Mutating an antibody Fv against a phage head-closure protein

A tryptophan, with its broad indole ring, was the most distinctive residue on the strands that made up most of the site. The target was the head-closure protein of an unclassified Caudoviricetes phage, possibly a single domain of it, and the binder was an antibody Fv. All structures and effects described here were model predictions, untested by experiment.

Target sequence: MSRITAEYIQTYGNYYDNISIVPDAGVTVKVEAYTGTEWVEDSKSPMTESGTVFARNTTLRLTPTGGGAWVGDGQGGE

Starting design: VH: QVQLVQSGAEVKKPGASVKVSCKASGYTFTNYLIHWVRQAPGQGLEWMGYILIVAGITKYNEKFKGKATMTSDTSASTAYMELSSLRSDDTAVYYCARNNDFTHYLAYWGQGTTVTVSS VL: DIVMTQSPSTLSASVGDRVTITCKASQSVDISLAWYQQKPGKAPKLLISDASTLQSGVPSRFSGSGSGTEFTLTISSLQPDDFATYFCQQVYSYPFTFGQGTKLEIK

Structure prediction before any mutation:
């Protein structure tokens, strides 16, 4: 897993089904998906507890507030 | 293997513009950011910004807004950076670089493009 | 902007020496810090991410430590290939800023 402390954007191809997000205590992570025209908040956002978000063929914007979070592959990719 | 190959050195007069290219290979171009970093002679590195290739969305260091314009051509797997209204203090080596998964750390770098601005 | 200050600016050392390069941030950057190596005429090479995570293919004589505002890069036994300029970079907040560099020279 890798640490994020600022807005982070990545496109996930067919390699990922999900990504894991682990906020530090007291941190929230806003999760947004790019639709091709706008950013839309994911149904699990804002995340304050560890969890996974769907990532296959998506572009996600992750924004931690109040500190940092850990991000990684939520499972094996293809 | 990931490879970023940049266009060749440029010599320009003040007031001109220059467009540096960065051709990517060895990975799915639309899955990553391309960052641009400059290095003036005898100076350190400066982060200029990045482009999210799939969407063409840019993030600029405020220092370079109005100076630099970052674009891409996904059909050519190529990112571009254009510098406008060149001045002598724009003389530098300009690098493109790709991030790693889940990070903003710059794991892969182009060879650099020297831009020289002289009267 | 977060100012990253490296010390020393130039370091002279001999093969086999243990060397330490310091990077100080003007405010906390958590562990969101990288170290790069750059040789003359070449692009920087990423050595360490997240303050202490050694990148694949980087010799184990390189190590990084620190968090918050103070970070160190250590080379445990200097080799001829290690004479280069070293940069730290924070990726904690925009804009992502580099230290001014530390030139490691042969004595």

The prefixes H: and L: mark the binder's heavy and light chains, and residues without a prefix belong to the target. Numbering runs sequentially along each chain and follows no antibody scheme.

The first mutant, H:Asp101Ile in CDR-H3, ranked far better than the starting design and became the running best. The starting Fv could not be placed reliably on the target, whereas the mutant settled with H:Ile101 against Gln10, Tyr12 and Tyr16. A branched hydrocarbon probably suited these aromatic neighbours better than a carboxylate, which is costly to strip of water.

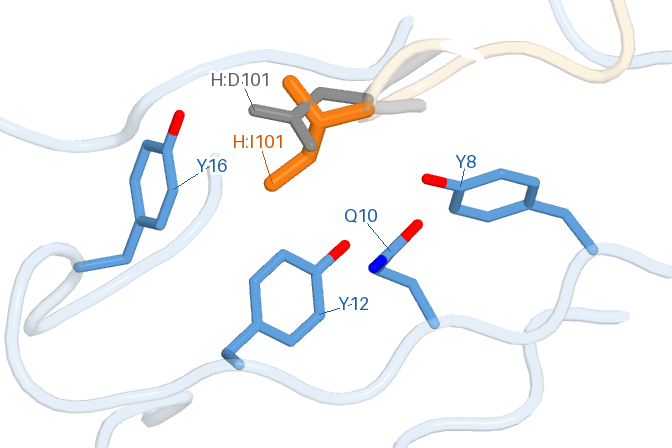
H:Asp101Ile, with the old side chain in gray, the new one in orange, and target Tyr8, Gln10, Tyr12 and Tyr16 in blue. Each close-up shows one of several predicted models, with close polar atoms joined by dashes; the text goes by what most predictions agree on, which may be fewer bonds.

L:Asp30Gln, in CDR-L1, had a strongly negative predicted effect. The aspartate had lain against Arg3 and Thr5, forming a salt bridge with the arginine, and with glutamine the Fv's position became uncertain. An amide can make hydrogen bonds but cannot pair charges, so the lost salt bridge was the likely cause.

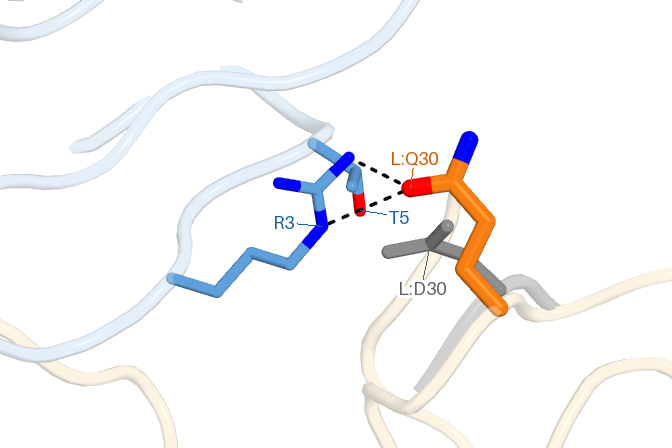
L:Asp30Gln beside target Arg3 and Thr5.

With H:Phe102Tyr in CDR-H3, the design ranked far worse. The phenylalanine had nestled among Tyr12, Tyr16, Ile19, Val71, Gly72 and Asp73 while its backbone hydrogen-bonded to Tyr8. Adding only a hydroxyl left no dependable binding mode, which suggested a close-fitting, largely nonpolar pocket with no place for a polar group.

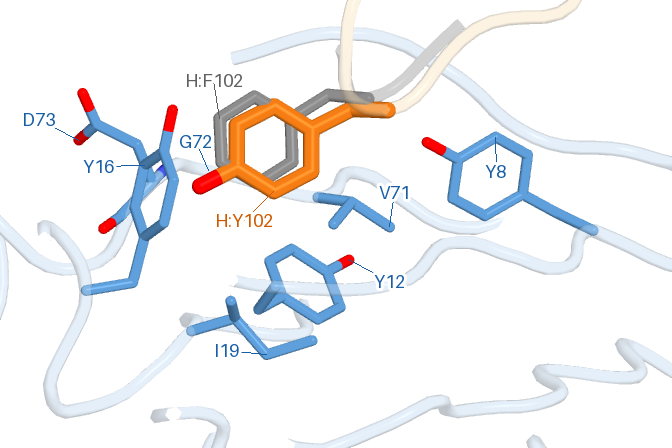
H:Phe102Tyr among target Tyr8, Tyr12, Tyr16, Ile19, Val71 and Asp73.

One position along, H:Thr103Met also ranked far worse than the running best. The threonine had only grazed Ser2 and Tyr8, yet the methionine mutant had no well-defined placement. Such light contacts did little to explain the result; perhaps the loop had room only for a short side chain.

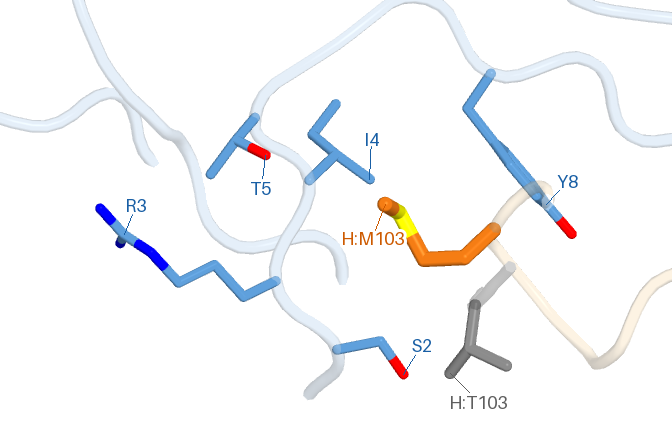
H:Thr103Met near target Ser2, Arg3, Ile4, Thr5 and Tyr8.

In CDR-H2, the predicted effect of H:Ile57Trp was large and negative. The isoleucine had rested against Tyr34 and Trp39, and no trustworthy complex emerged after its replacement. Aromatic rings can stack favorably, but the rigid indole may have been too bulky for the space beside these rings.

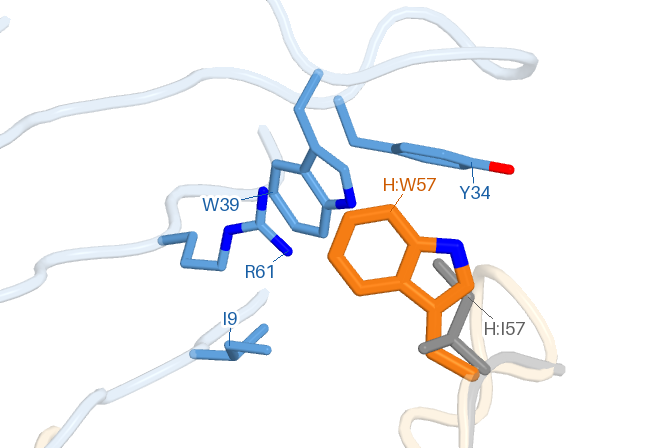
H:Ile57Trp, overlaid on the earlier design's pose, with target Ile9, Tyr34, Trp39 and Arg61.

The CDR-L3 mutant L:Tyr94Gln ranked far worse. The tyrosine had covered the target loop at Ala6 and Glu7 and hydrogen-bonded to the Glu7 backbone. With glutamine, the Fv lost its defined orientation. A flexible amide presumably could not replace a ring that both supplied a flat surface and held its hydrogen-bonding group in place.

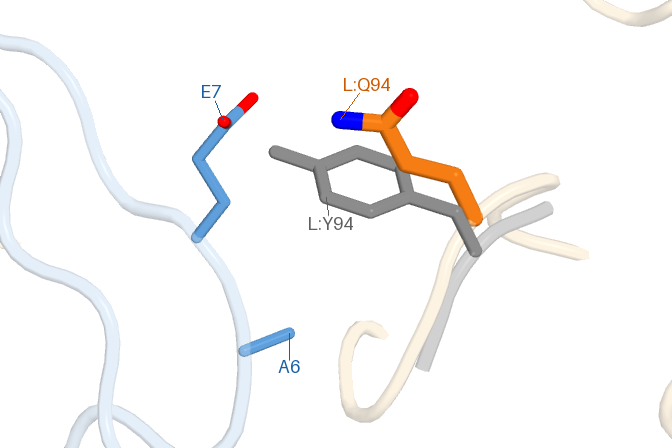
L:Tyr94Gln next to target Ala6 and Glu7.

Back in CDR-H3, H:Ile101Gln had a strongly negative predicted effect. The isoleucine's fit against Gln10, Tyr12 and Tyr16 gave way to an unresolved complex, as with the original aspartate. Since glutamine is neutral, the earlier gain seemed to reflect isoleucine's nonpolar surface or shape, beyond simple removal of a charge.

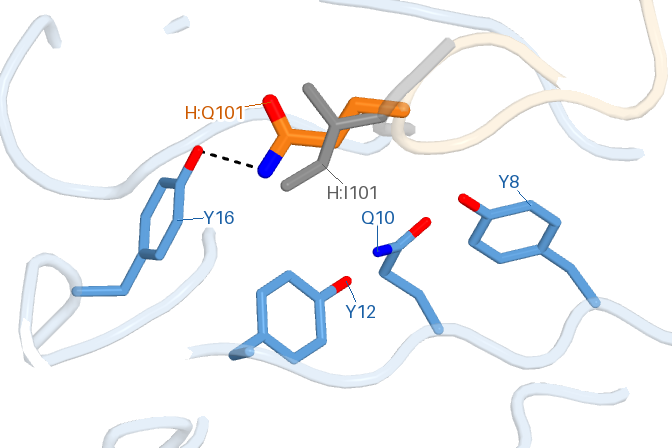
H:Ile101Gln with target Tyr8, Gln10, Tyr12 and Tyr16.

H:Thr103Trp ranked far worse than the running best. Where threonine had brushed Ser2 and Tyr8, tryptophan lay against Ile4, Ala6 and Tyr8, and its backbone hydrogen-bonded to Tyr8. Elsewhere, however, H:Leu52 parted from Trp39 and Thr59, and H:Ile57 from Tyr34. The extra bulk appeared to lever CDR-H2 away, gaining local contact at the expense of the wider interface.

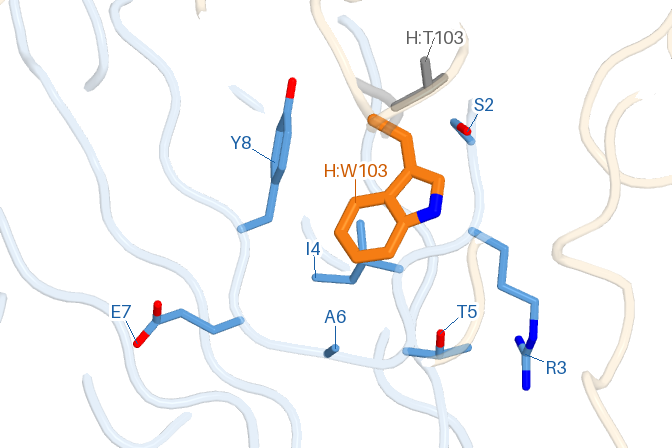
H:Thr103Trp along the target stretch from Ser2 to Tyr8.

For H:Phe102Ser, the predicted effect was sharply negative. Without the ring that had reached from Tyr12 and Tyr16 to Ile19 and Val71, the Fv could not be positioned with any certainty. Serine probably left the pocket unfilled and, like tyrosine, brought a hydroxyl to a place that favored hydrocarbon.

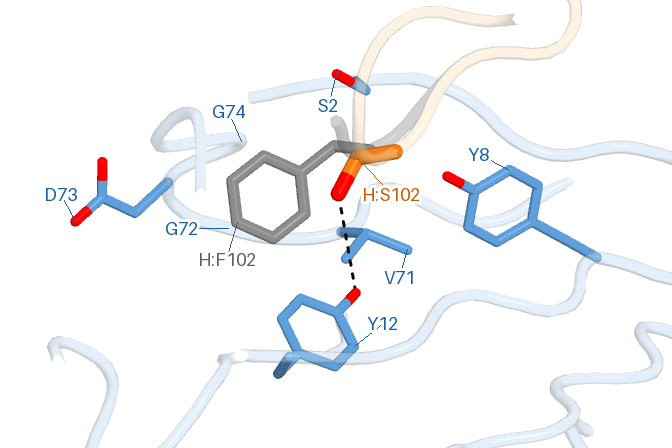
H:Phe102Ser with target Ser2, Tyr8, Tyr12 and Val71 through Gly74.

The H:Ile101Asn mutant ranked far worse. No reliable arrangement replaced the isoleucine's contacts with Gln10, Tyr12 and Tyr16. Asparagine is close to isoleucine in size, so taken with aspartate and glutamine it pointed to polarity as the shared problem.

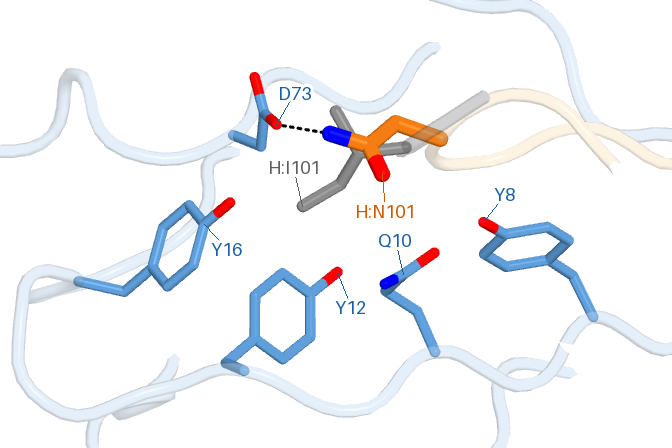
H:Ile101Asn near target Tyr8, Gln10, Tyr12, Tyr16 and Asp73.

H:His104Asn, also in CDR-H3, ranked far better and joined H:Asp101Ile in the running best. Asparagine preserved the histidine's hydrogen bond to the Glu7 backbone but gave up its contact with Tyr8. Elsewhere, H:Leu33 now met Ile9, H:Tyr50 hydrogen-bonded to Glu7, and L:Phe96 reached Ala6. The smaller side chain plausibly did the same polar job while letting both chains sit closer to the target.

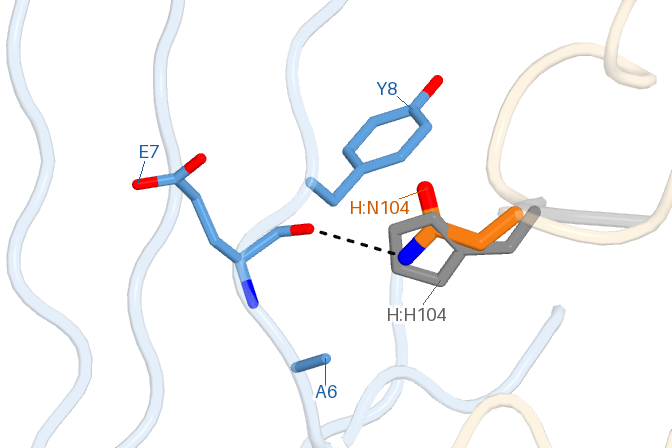
H:His104Asn beside target Ala6, Glu7 and Tyr8.

On that background, L:Asp50Phe in CDR-L2 had a large negative predicted effect. The aspartate had hydrogen-bonded to the Arg3 backbone. Phenylalanine instead leaned on Ser2 and Arg3, and L:Ile31 lost touch with Trp70. The new surface contact apparently could not repay the missing hydrogen bond and the disturbance to CDR-L1.

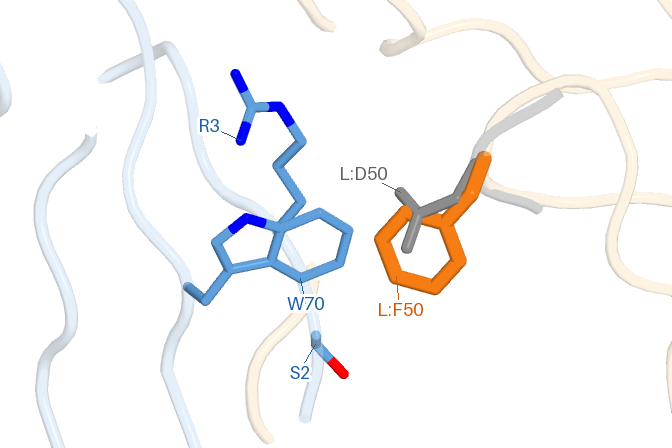
L:Asp50Phe with target Ser2, Arg3 and Trp70.

H:Val54Phe in CDR-H2 ranked about the same as the running best and was not carried forward. Valine had touched Thr59, while phenylalanine lay against Tyr34 and Thr11. This looked like an even exchange at a position with room for either side chain.

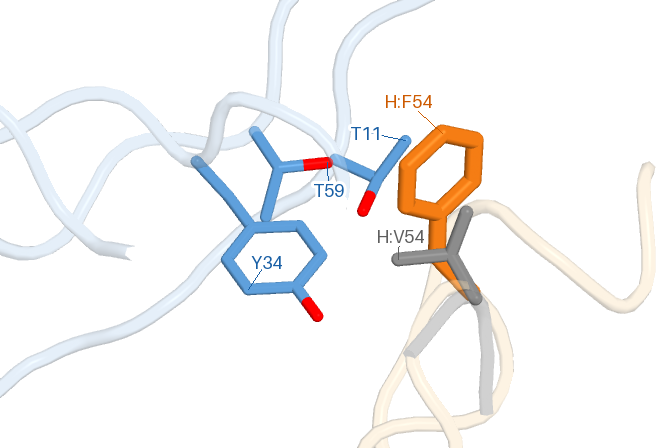
H:Val54Phe near target Thr11, Tyr34 and Thr59.

The predicted effect of H:Asn99Gln in CDR-H3 was positive, and the mutation entered the running best. Asparagine had hydrogen-bonded to Gln10; glutamine, longer by a methylene, bonded to the backbone of Ile9 instead. The added reach may have let the same amide sit more comfortably against the target strand.

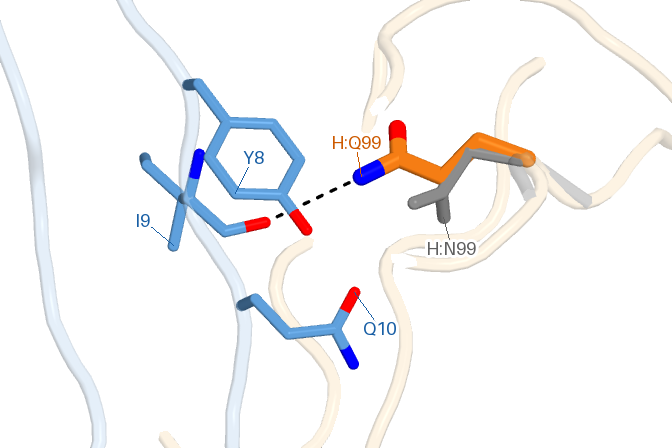
H:Asn99Gln alongside target Tyr8, Ile9 and Gln10.

In CDR-H1, H:Tyr32Phe left the ranking essentially unchanged, and the tyrosine stayed. Either ring rested on Gln10, so the hydroxyl seemed dispensable. The mutant also lost the hydrogen bond from H:Gln99 to the Ile9 backbone at no evident cost, a caution against crediting that bond alone for the preceding gain.

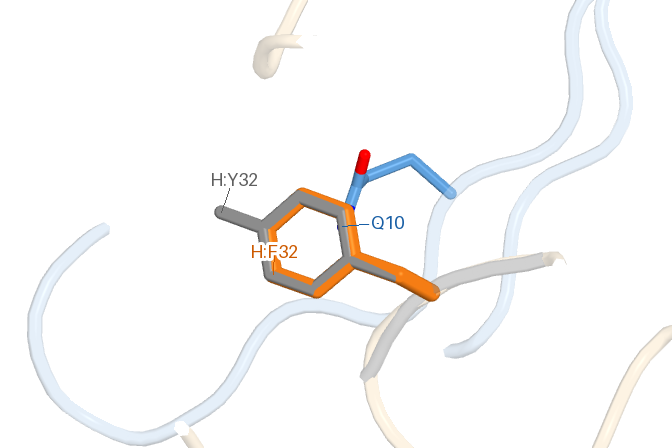
H:Tyr32Phe next to target Gln10.

The CDR-H2 mutant H:Leu52Tyr ranked worse. Tyrosine retained the leucine's contacts with Ile9, Trp39 and Thr59 and added hydrogen bonds to Thr11 and Thr59, so the contacts did not explain the decline. Accommodating a larger ring and desolvating its hydroxyl may have cost more than those bonds returned.

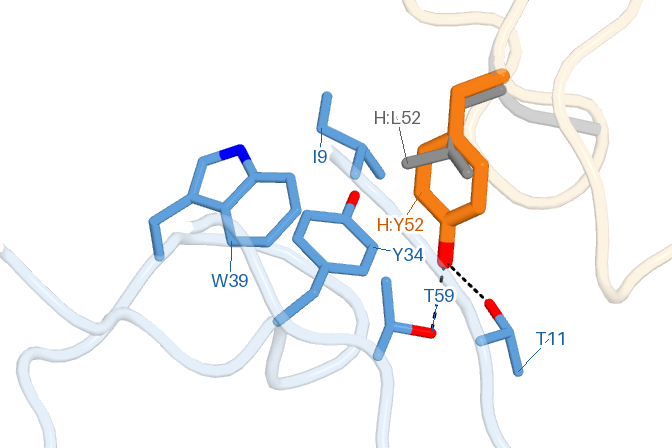
H:Leu52Tyr among target Ile9, Thr11, Tyr34, Trp39 and Thr59.

The best design overall carried H:Asn99Gln, H:Asp101Ile and H:His104Asn, all in CDR-H3. It ranked far better than the start and had a confidently predicted interface.

Final design: VH: QVQLVQSGAEVKKPGASVKVSCKASGYTFTNYLIHWVRQAPGQGLEWMGYILIVAGITKYNEKFKGKATMTSDTSASTAYMELSSLRSDDTAVYYCARQNIFTNYLAYWGQGTTVTVSS VL: DIVMTQSPSTLSASVGDRVTITCKASQSVDISLAWYQQKPGKAPKLLISDASTLQSGVPSRFSGSGSGTEFTLTISSLQPDDFATYFCQQVYSYPFTFGQGTKLEIK

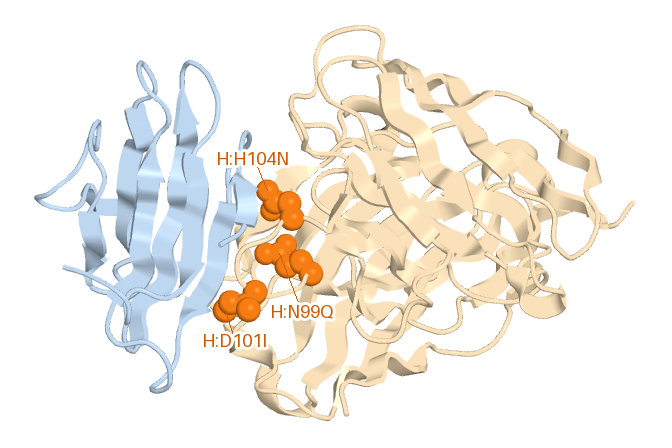
The whole final complex, with the target in pale blue, the binder in pale orange, and side chains that differ from the start as orange spheres.

Against this target, the predictions favored a nonpolar CDR-H3 tip flanked by amides. H:Ile101 lay against Gln10, Tyr12 and Tyr16, and H:Phe102 occupied the pocket that extended to Ile19 and Val71. On either side, H:Gln99 and the compact H:Asn104 hydrogen-bonded to the target backbone at Ile9 and Glu7, respectively, while the short H:Thr103 fared much better than larger replacements.

Around that core, the favored design kept the medium-sized aliphatic H:Leu52 and H:Ile57 on the patch around Trp39. Its light chain offered the negative charge of L:Asp30 to Arg3, the polar L:Asp50 to the Arg3 backbone, and the ring and hydroxyl of L:Tyr94 to Ala6 and Glu7. H:Tyr32 and H:Val54 were more forgiving, each accepting phenylalanine without benefit. The predictions disfavored polar replacements for H:Ile101 or H:Phe102, loss of those light-chain interactions, and added bulk at H:Leu52, H:Ile57 or H:Thr103, even where a larger side chain made new contacts of its own.